# Fitting a minibinder to the aromatic pocket of a peptidylprolyl isomerase

A pocket lined with aromatic rings and bordered by glycine-rich loops poses a mixed chemical problem. The rings offer nonpolar surface to bury, while the loops expose backbone groups that lose their hydrogen bonds to water when covered. Here that site belonged to a eukaryotic peptidylprolyl isomerase, and the binder was a helical miniprotein of 65 residues. All structures and binding outcomes below are a model's predictions, not measurements.

Target sequence: MSAFVPVPGCATRFRVLNQAPPSAPVVERGDVVVVHAKGVVKETQKTFWSTKDPGQKPFEYTAGVGGVITGWDRGCLGARVGETRELDIPASEGYGAGGFPAWGIPPNGALVFEIEVLSVRGK

Starting binder sequence: QSSREIFEDYMRQLRYYAEEIGDTLALKALLEALEAEMGDDPANAPYIEEFKRAVERRIKEILNR

At the start, binder L25, on helix 2, sat among the target's W49, F59, W72 and W103. Just before it, binder D23 and T24 made hydrogen bonds to the target loop carrying G67 and I69. Helix 1 lay against target Y95 and the loop that follows it, while binder Y17, A26, A29 and L30 surrounded target F100. Each step was built on the best design so far, called the baseline, and compared with it. Swaps always refer to binder residues.

## Helix 2 and the aromatic pocket

The first step combined A29G and G39A, and predicted affinity was far lower. Binder A29 had rested against target F100 and W103, whereas G39 lay in a binder loop with no lasting target contact. The model could not place the variant with confidence, so there were no new contacts to interpret. Glycine tends to loosen a helix, and alanine can strain a turn shaped for glycine, but this pair could not show whether either effect was responsible.

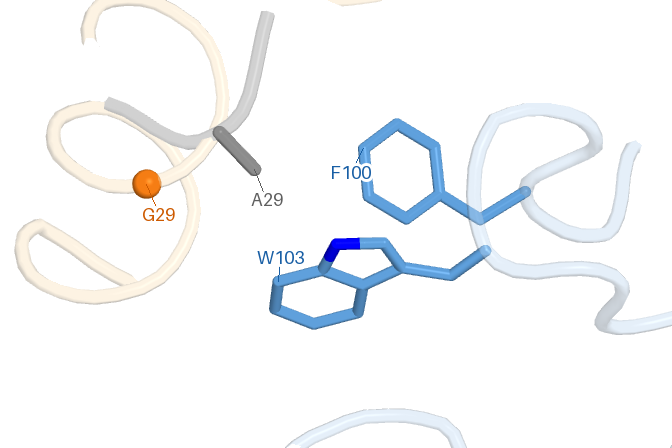
A29G is overlaid on the earlier pose beside target F100 and W103, with the old side chain in gray, the new in orange and target residues in blue. The close-ups each come from a single predicted structure, whose polar contacts are dashed; only those that persist from model to model count as bonds in the text.

Next came D23T with L25F, a pair strongly disfavored by the calculation. From its loop, binder D23 had touched target V68, I69 and Y95, forming hydrogen bonds to Y95 and the I69 backbone, while L25 had occupied the pocket. No reliable binding arrangement emerged. Threonine may have been unable to reproduce the bonds of a carboxylate, or the rigid phenyl ring may have fitted poorly in leucine's space.

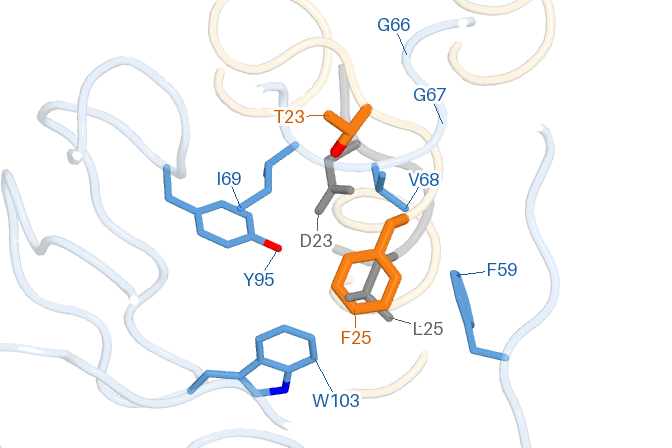
D23T and L25F are shown with target F59, V68, I69, Y95 and W103.

With R4E and T24V, predicted affinity stayed about the same, and the starting design remained the baseline. Position 4, on helix 1, had no steady contact with either charge. Valine resembles threonine in shape but lacks its hydroxyl. It gave up the side-chain hydrogen bond to target G67, yet still lay against that residue and kept the bond between their backbones. The hydroxyl therefore appeared dispensable.

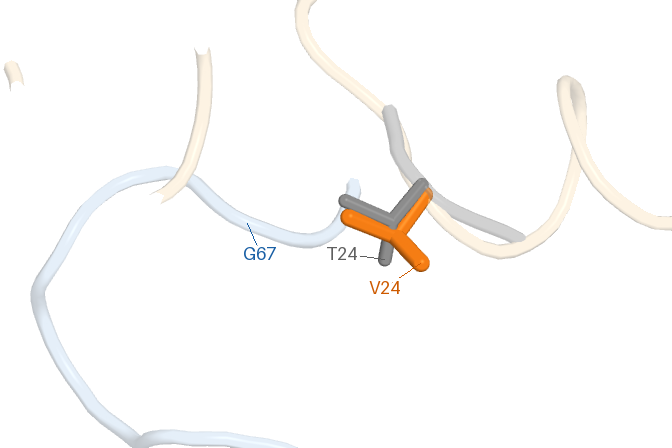
T24V is shown next to target G67.

L25N and K28I made the design much less likely to bind, by the model. Binder L25 had been surrounded by aromatic rings, and K28, a helical turn away, had only grazed target F59 and E60. The variant's placement was uncertain. Burying asparagine's polar amide among nonpolar rings was a plausible cost, although isoleucine at position 28 may also have contributed.

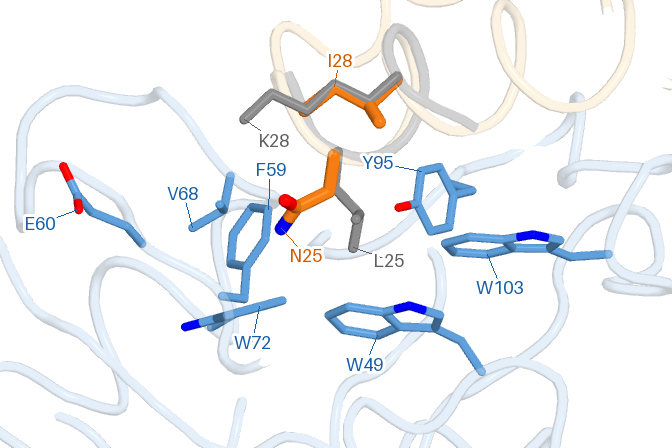
L25N and K28I are overlaid on the earlier pose among target W49, F59, E60, W72 and W103.

## The rim at target F59, F100 and Q56

The design carrying K28R and L30M underperformed in silico by a wide margin. Binder L30 had leaned on target F100, and K28 had skimmed target F59 and E60, but the new complex was too uncertain to read. Arginine preserved the positive charge and methionine the nonpolar character, so the old contacts offered little explanation for a loss of this size.

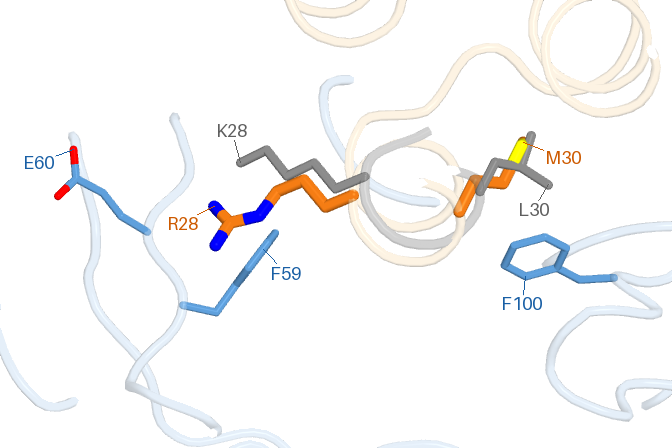
K28R and L30M appear with target F59, E60 and F100.

Pairing K28H with A29G gave higher predicted affinity, and both swaps entered the baseline. Binder H28 settled against target F59, which lysine had hardly reached, while G29 kept only a faint contact with target F100 and W103. The histidine ring meeting an aromatic surface was a reasonable source of the gain, though neither swap was tested alone. A29G had also been part of the first step, which illustrates why a disfavored pair does not condemn each of its members.

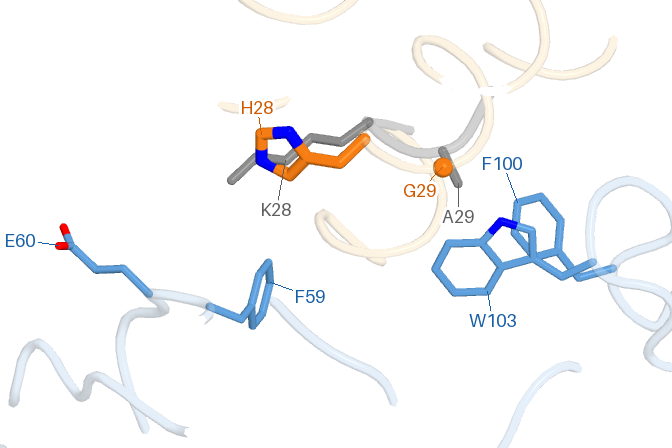
K28H and A29G are drawn with target F59, E60, F100 and W103.

E32Q together with R58Y was favored by the calculation, and both were carried forward. Binder residue 32, on helix 2, made a hydrogen bond to target Q56 as either glutamate or glutamine. Residue 58, on helix 3, had no persistent target contact before or after. Each swap removed a charge, but the contacts did not explain the improvement.

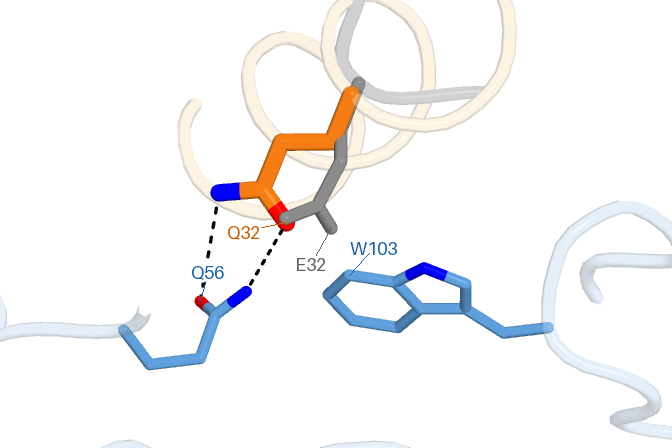
E32Q is shown with target Q56 and W103.

After Y16T and H28I, predicted affinity fell far below the baseline. Binder Y16, initially hydrogen-bonded to the backbone of target Y95 and G98, by now only brushed G98, and threonine made no steady contact. I28 still lay against target F59, but elsewhere binder I21 lost its contact with target Y95. Removing the tyrosine may have shifted helix 1. Both new residues also branch at the beta carbon, next to the backbone, which may have suited these helical positions poorly.

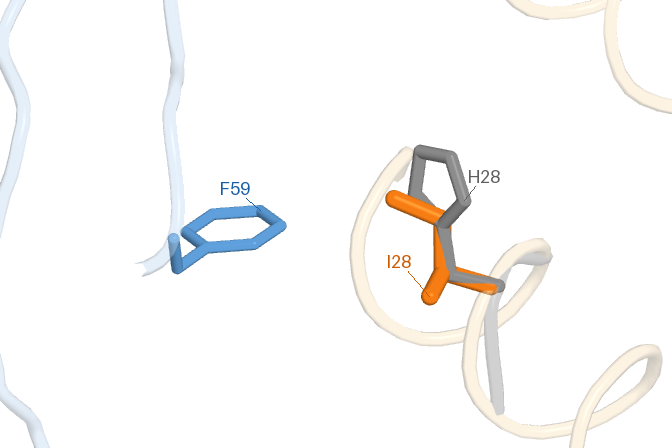
H28I is shown beside target F59.

## The target loop around G66 and G67

The calculation strongly disfavored T24I with Q32E. Binder I24 kept its contact and backbone hydrogen bond with target G67 but lost the side-chain bond, just as valine had. E32 retained only a slight touch with target Q56 in place of a hydrogen bond. Since valine had been tolerated, the missing hydroxyl was an unlikely explanation by itself. Isoleucine's extra bulk or the restored charge at position 32 seemed more plausible.

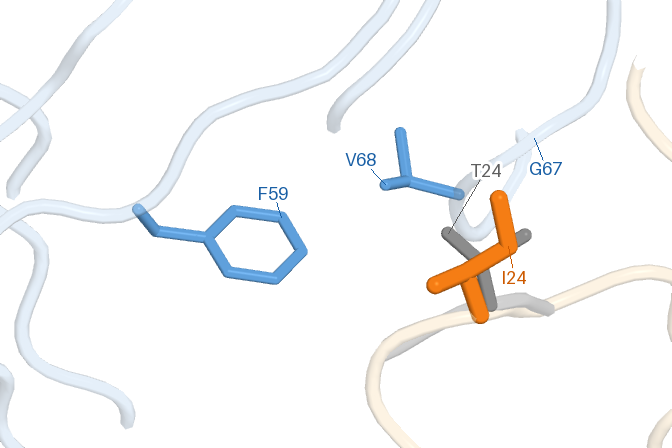
T24I appears with target F59, G67 and V68.

G22H and R65Q left the design about as likely to bind, by the model, and neither was kept. In the binder loop, histidine at position 22 skirted target G66, G67 and V68 as lightly as glycine had. At the binder's C-terminus, glutamine lost the hydrogen bond that R65 had made to the G66 backbone. That bond may have been worth little, as often happens at a mobile chain end where water competes.

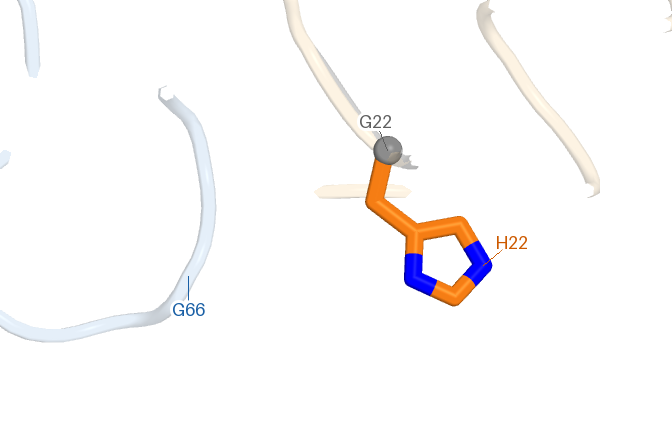
G22H is drawn near target G66.

## The pocket and its flanking helices

G22L and L25Y came next, and predicted affinity was much lower. Binder G22 had been at the fringe of the target loop and L25 within the pocket, but the model found no dependable placement for the variant. Tyrosine brought both a larger ring and a hydroxyl needing a partner, either of which could have hindered entry. An effect of leucine on the binder's loop could not be excluded.

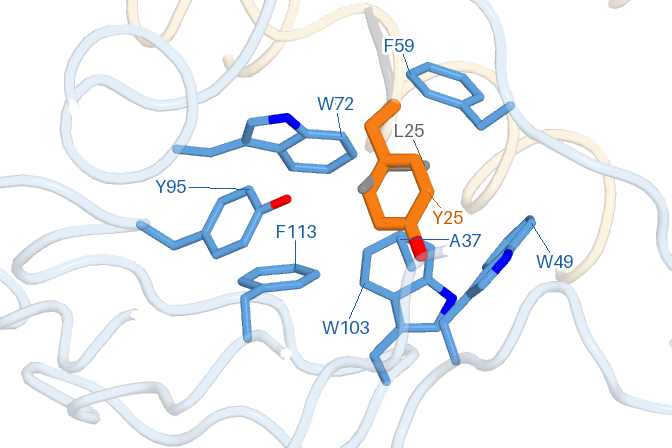
L25Y is shown among target W49, F59, W72, Y95, W103 and F113.

A variant with L25P and L30E greatly underperformed in silico. Proline still met target W49, F59 and W72, exchanging W103 for V68, and E30 still lay on target F100. Binder Y16 gained a hydrogen bond to the target Y95 backbone, while Q32 lost its bond to target Q56. Similar contacts can hide different costs: proline restricts the backbone, and glutamate placed a charge against a nonpolar ring. Either could have accounted for the drop.

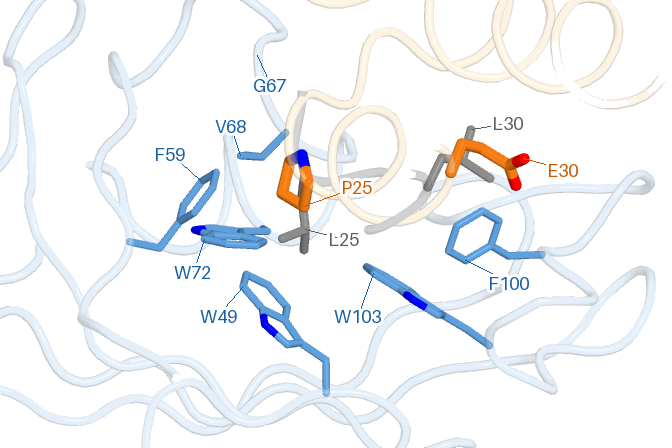
L25P and L30E appear with target W49, F59, V68, W72, F100 and W103.

Combining Y17M with L25Y made binding far less likely, by the model. Methionine preserved the contacts of binder Y17 with target Y95 and F100 but lost its hydrogen bond to the G99 backbone. Of leucine's aromatic partners, Y25 kept only target F59. Binder D23 and Q32 lost their hydrogen bonds to target I69 and Q56, respectively, and T24 no longer rested on target G67.

New contacts from binder Q13 to target P101 and A102, and from binder Y16 to target Y95, did not compensate. The pattern suggested that tyrosine fitted the pocket badly and displaced the binder, consistent with the earlier L25Y result, though Y17M may have shared the blame.

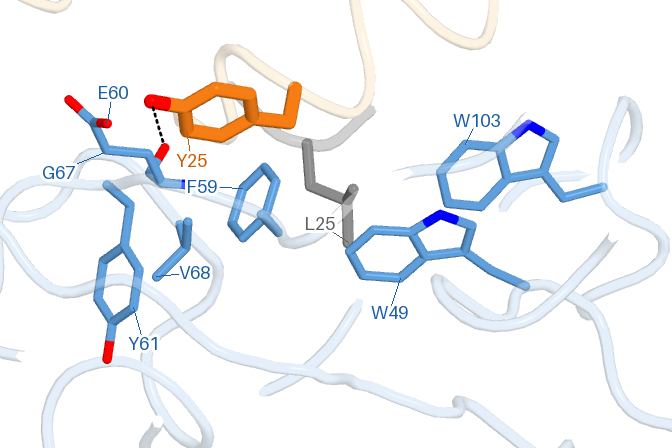
L25Y is drawn with target W49, F59, E60, Y61, V68 and W103.

With H28L and I59K, the design outperformed the baseline in silico and replaced it. Leucine maintained the contact with target F59, position 59 on binder helix 3 stayed without a steady target contact, and binder T24 eased away from target G67 while keeping its hydrogen bonds. Leucine is nonpolar and suits a helix better than isoleucine, which might explain their different showings at position 28. However, the contacts revealed no clear gain, and I59K could have helped through the binder's own fold.

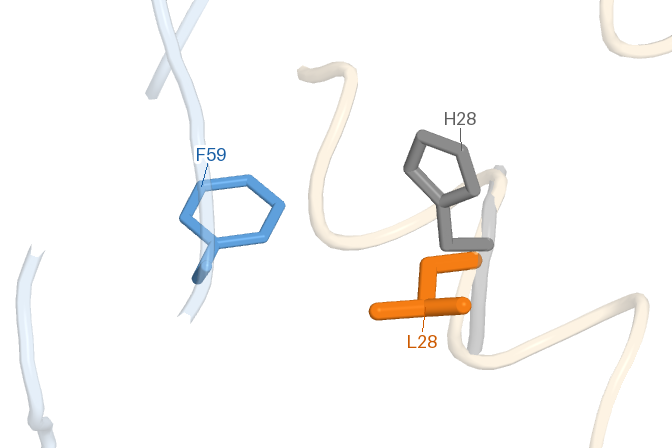
H28L is shown against target F59.

Predicted affinity was lower for L25I with L30M. In this baseline, binder L25 reached target F113 as well as W49, F59, W72 and W103. Isoleucine kept the others but exchanged F113 for V68. M30 stayed on target F100, and binder L28 gained a contact with target W49. Moving the branch point may have cost position 25 some reach into the pocket, although L30M had now appeared in two disfavored pairs and remained a suspect.

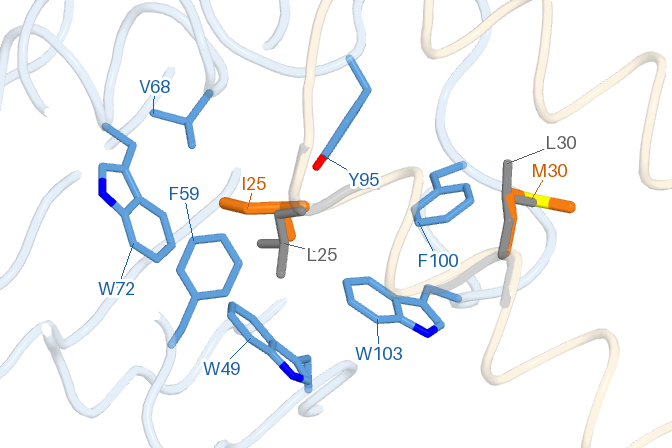
L25I and L30M are shown with target W49, F59, V68, W72, F100 and W103.

A26W and G29L were heavily disfavored by the calculation. Binder A26 had sat against target F100, with G29 lightly touching F100 and W103. The variant had no trustworthy modelled position. Both swaps added considerable bulk where helix 2 ran close to the target's rings, so crowding was a likely cause.

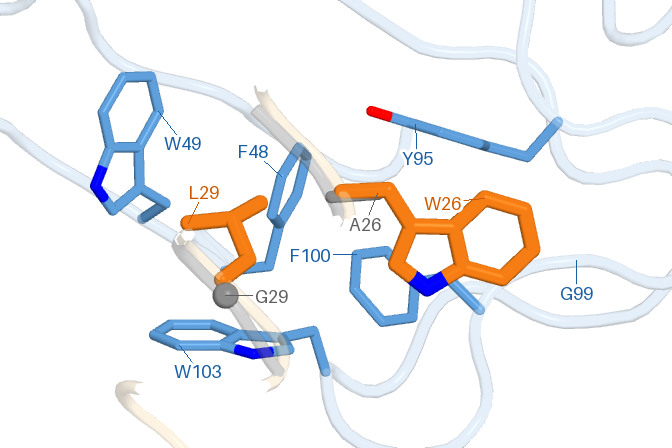
A26W and G29L appear with target F48, W49, Y95, F100 and W103.

## The interface as a whole

The best design was the baseline formed by H28L and I59K. Relative to the start it carried K28L, A29G, E32Q, R58Y and I59K. Its predicted affinity was far higher, and its interface was modelled with confidence.

Final binder sequence: QSSREIFEDYMRQLRYYAEEIGDTLALLGLLQALEAEMGDDPANAPYIEEFKRAVERYKKEILNR

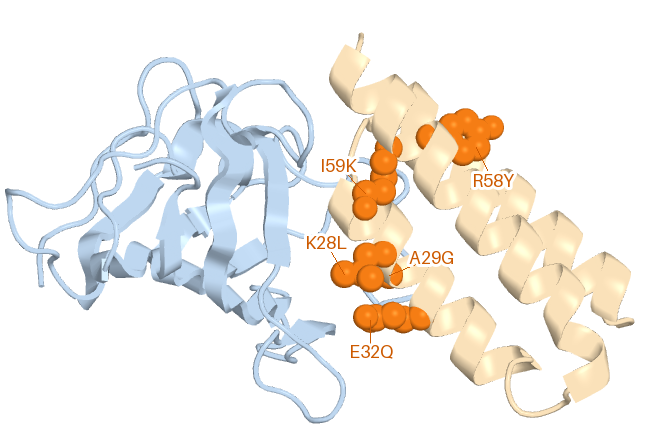
The whole final complex is shown with the target in pale blue, the binder in pale orange and side chains that differ from the start as orange spheres.

The predictions favored a binder with leucine at position 25, seated among target W49, F59, W72, W103 and F113. Around it, the best design placed an uncharged side chain, leucine, at position 28 against target F59, and small residues at 26 and 29 and a leucine at 30 beside target F100. Binder Y17 and I21 covered target Y95. Hydrogen bonds ran from binder Y17 to target G99, from D23 to target I69 and Y95, from T24 to target G67, and from a neutral Q32 to target Q56. The binder's T24 hydroxyl and R65 side chain seemed to matter less.

The calculation disfavored designs with an aromatic, polar, proline or beta-branched residue at binder position 25, with bulk at 26 and 29, or with methionine or glutamate at 30, as well as those that replaced Y16, Y17 or D23. Because swaps came in pairs, each preference remained an inference. The best supported was to keep leucine in the aromatic pocket and adjust the residues along its rim.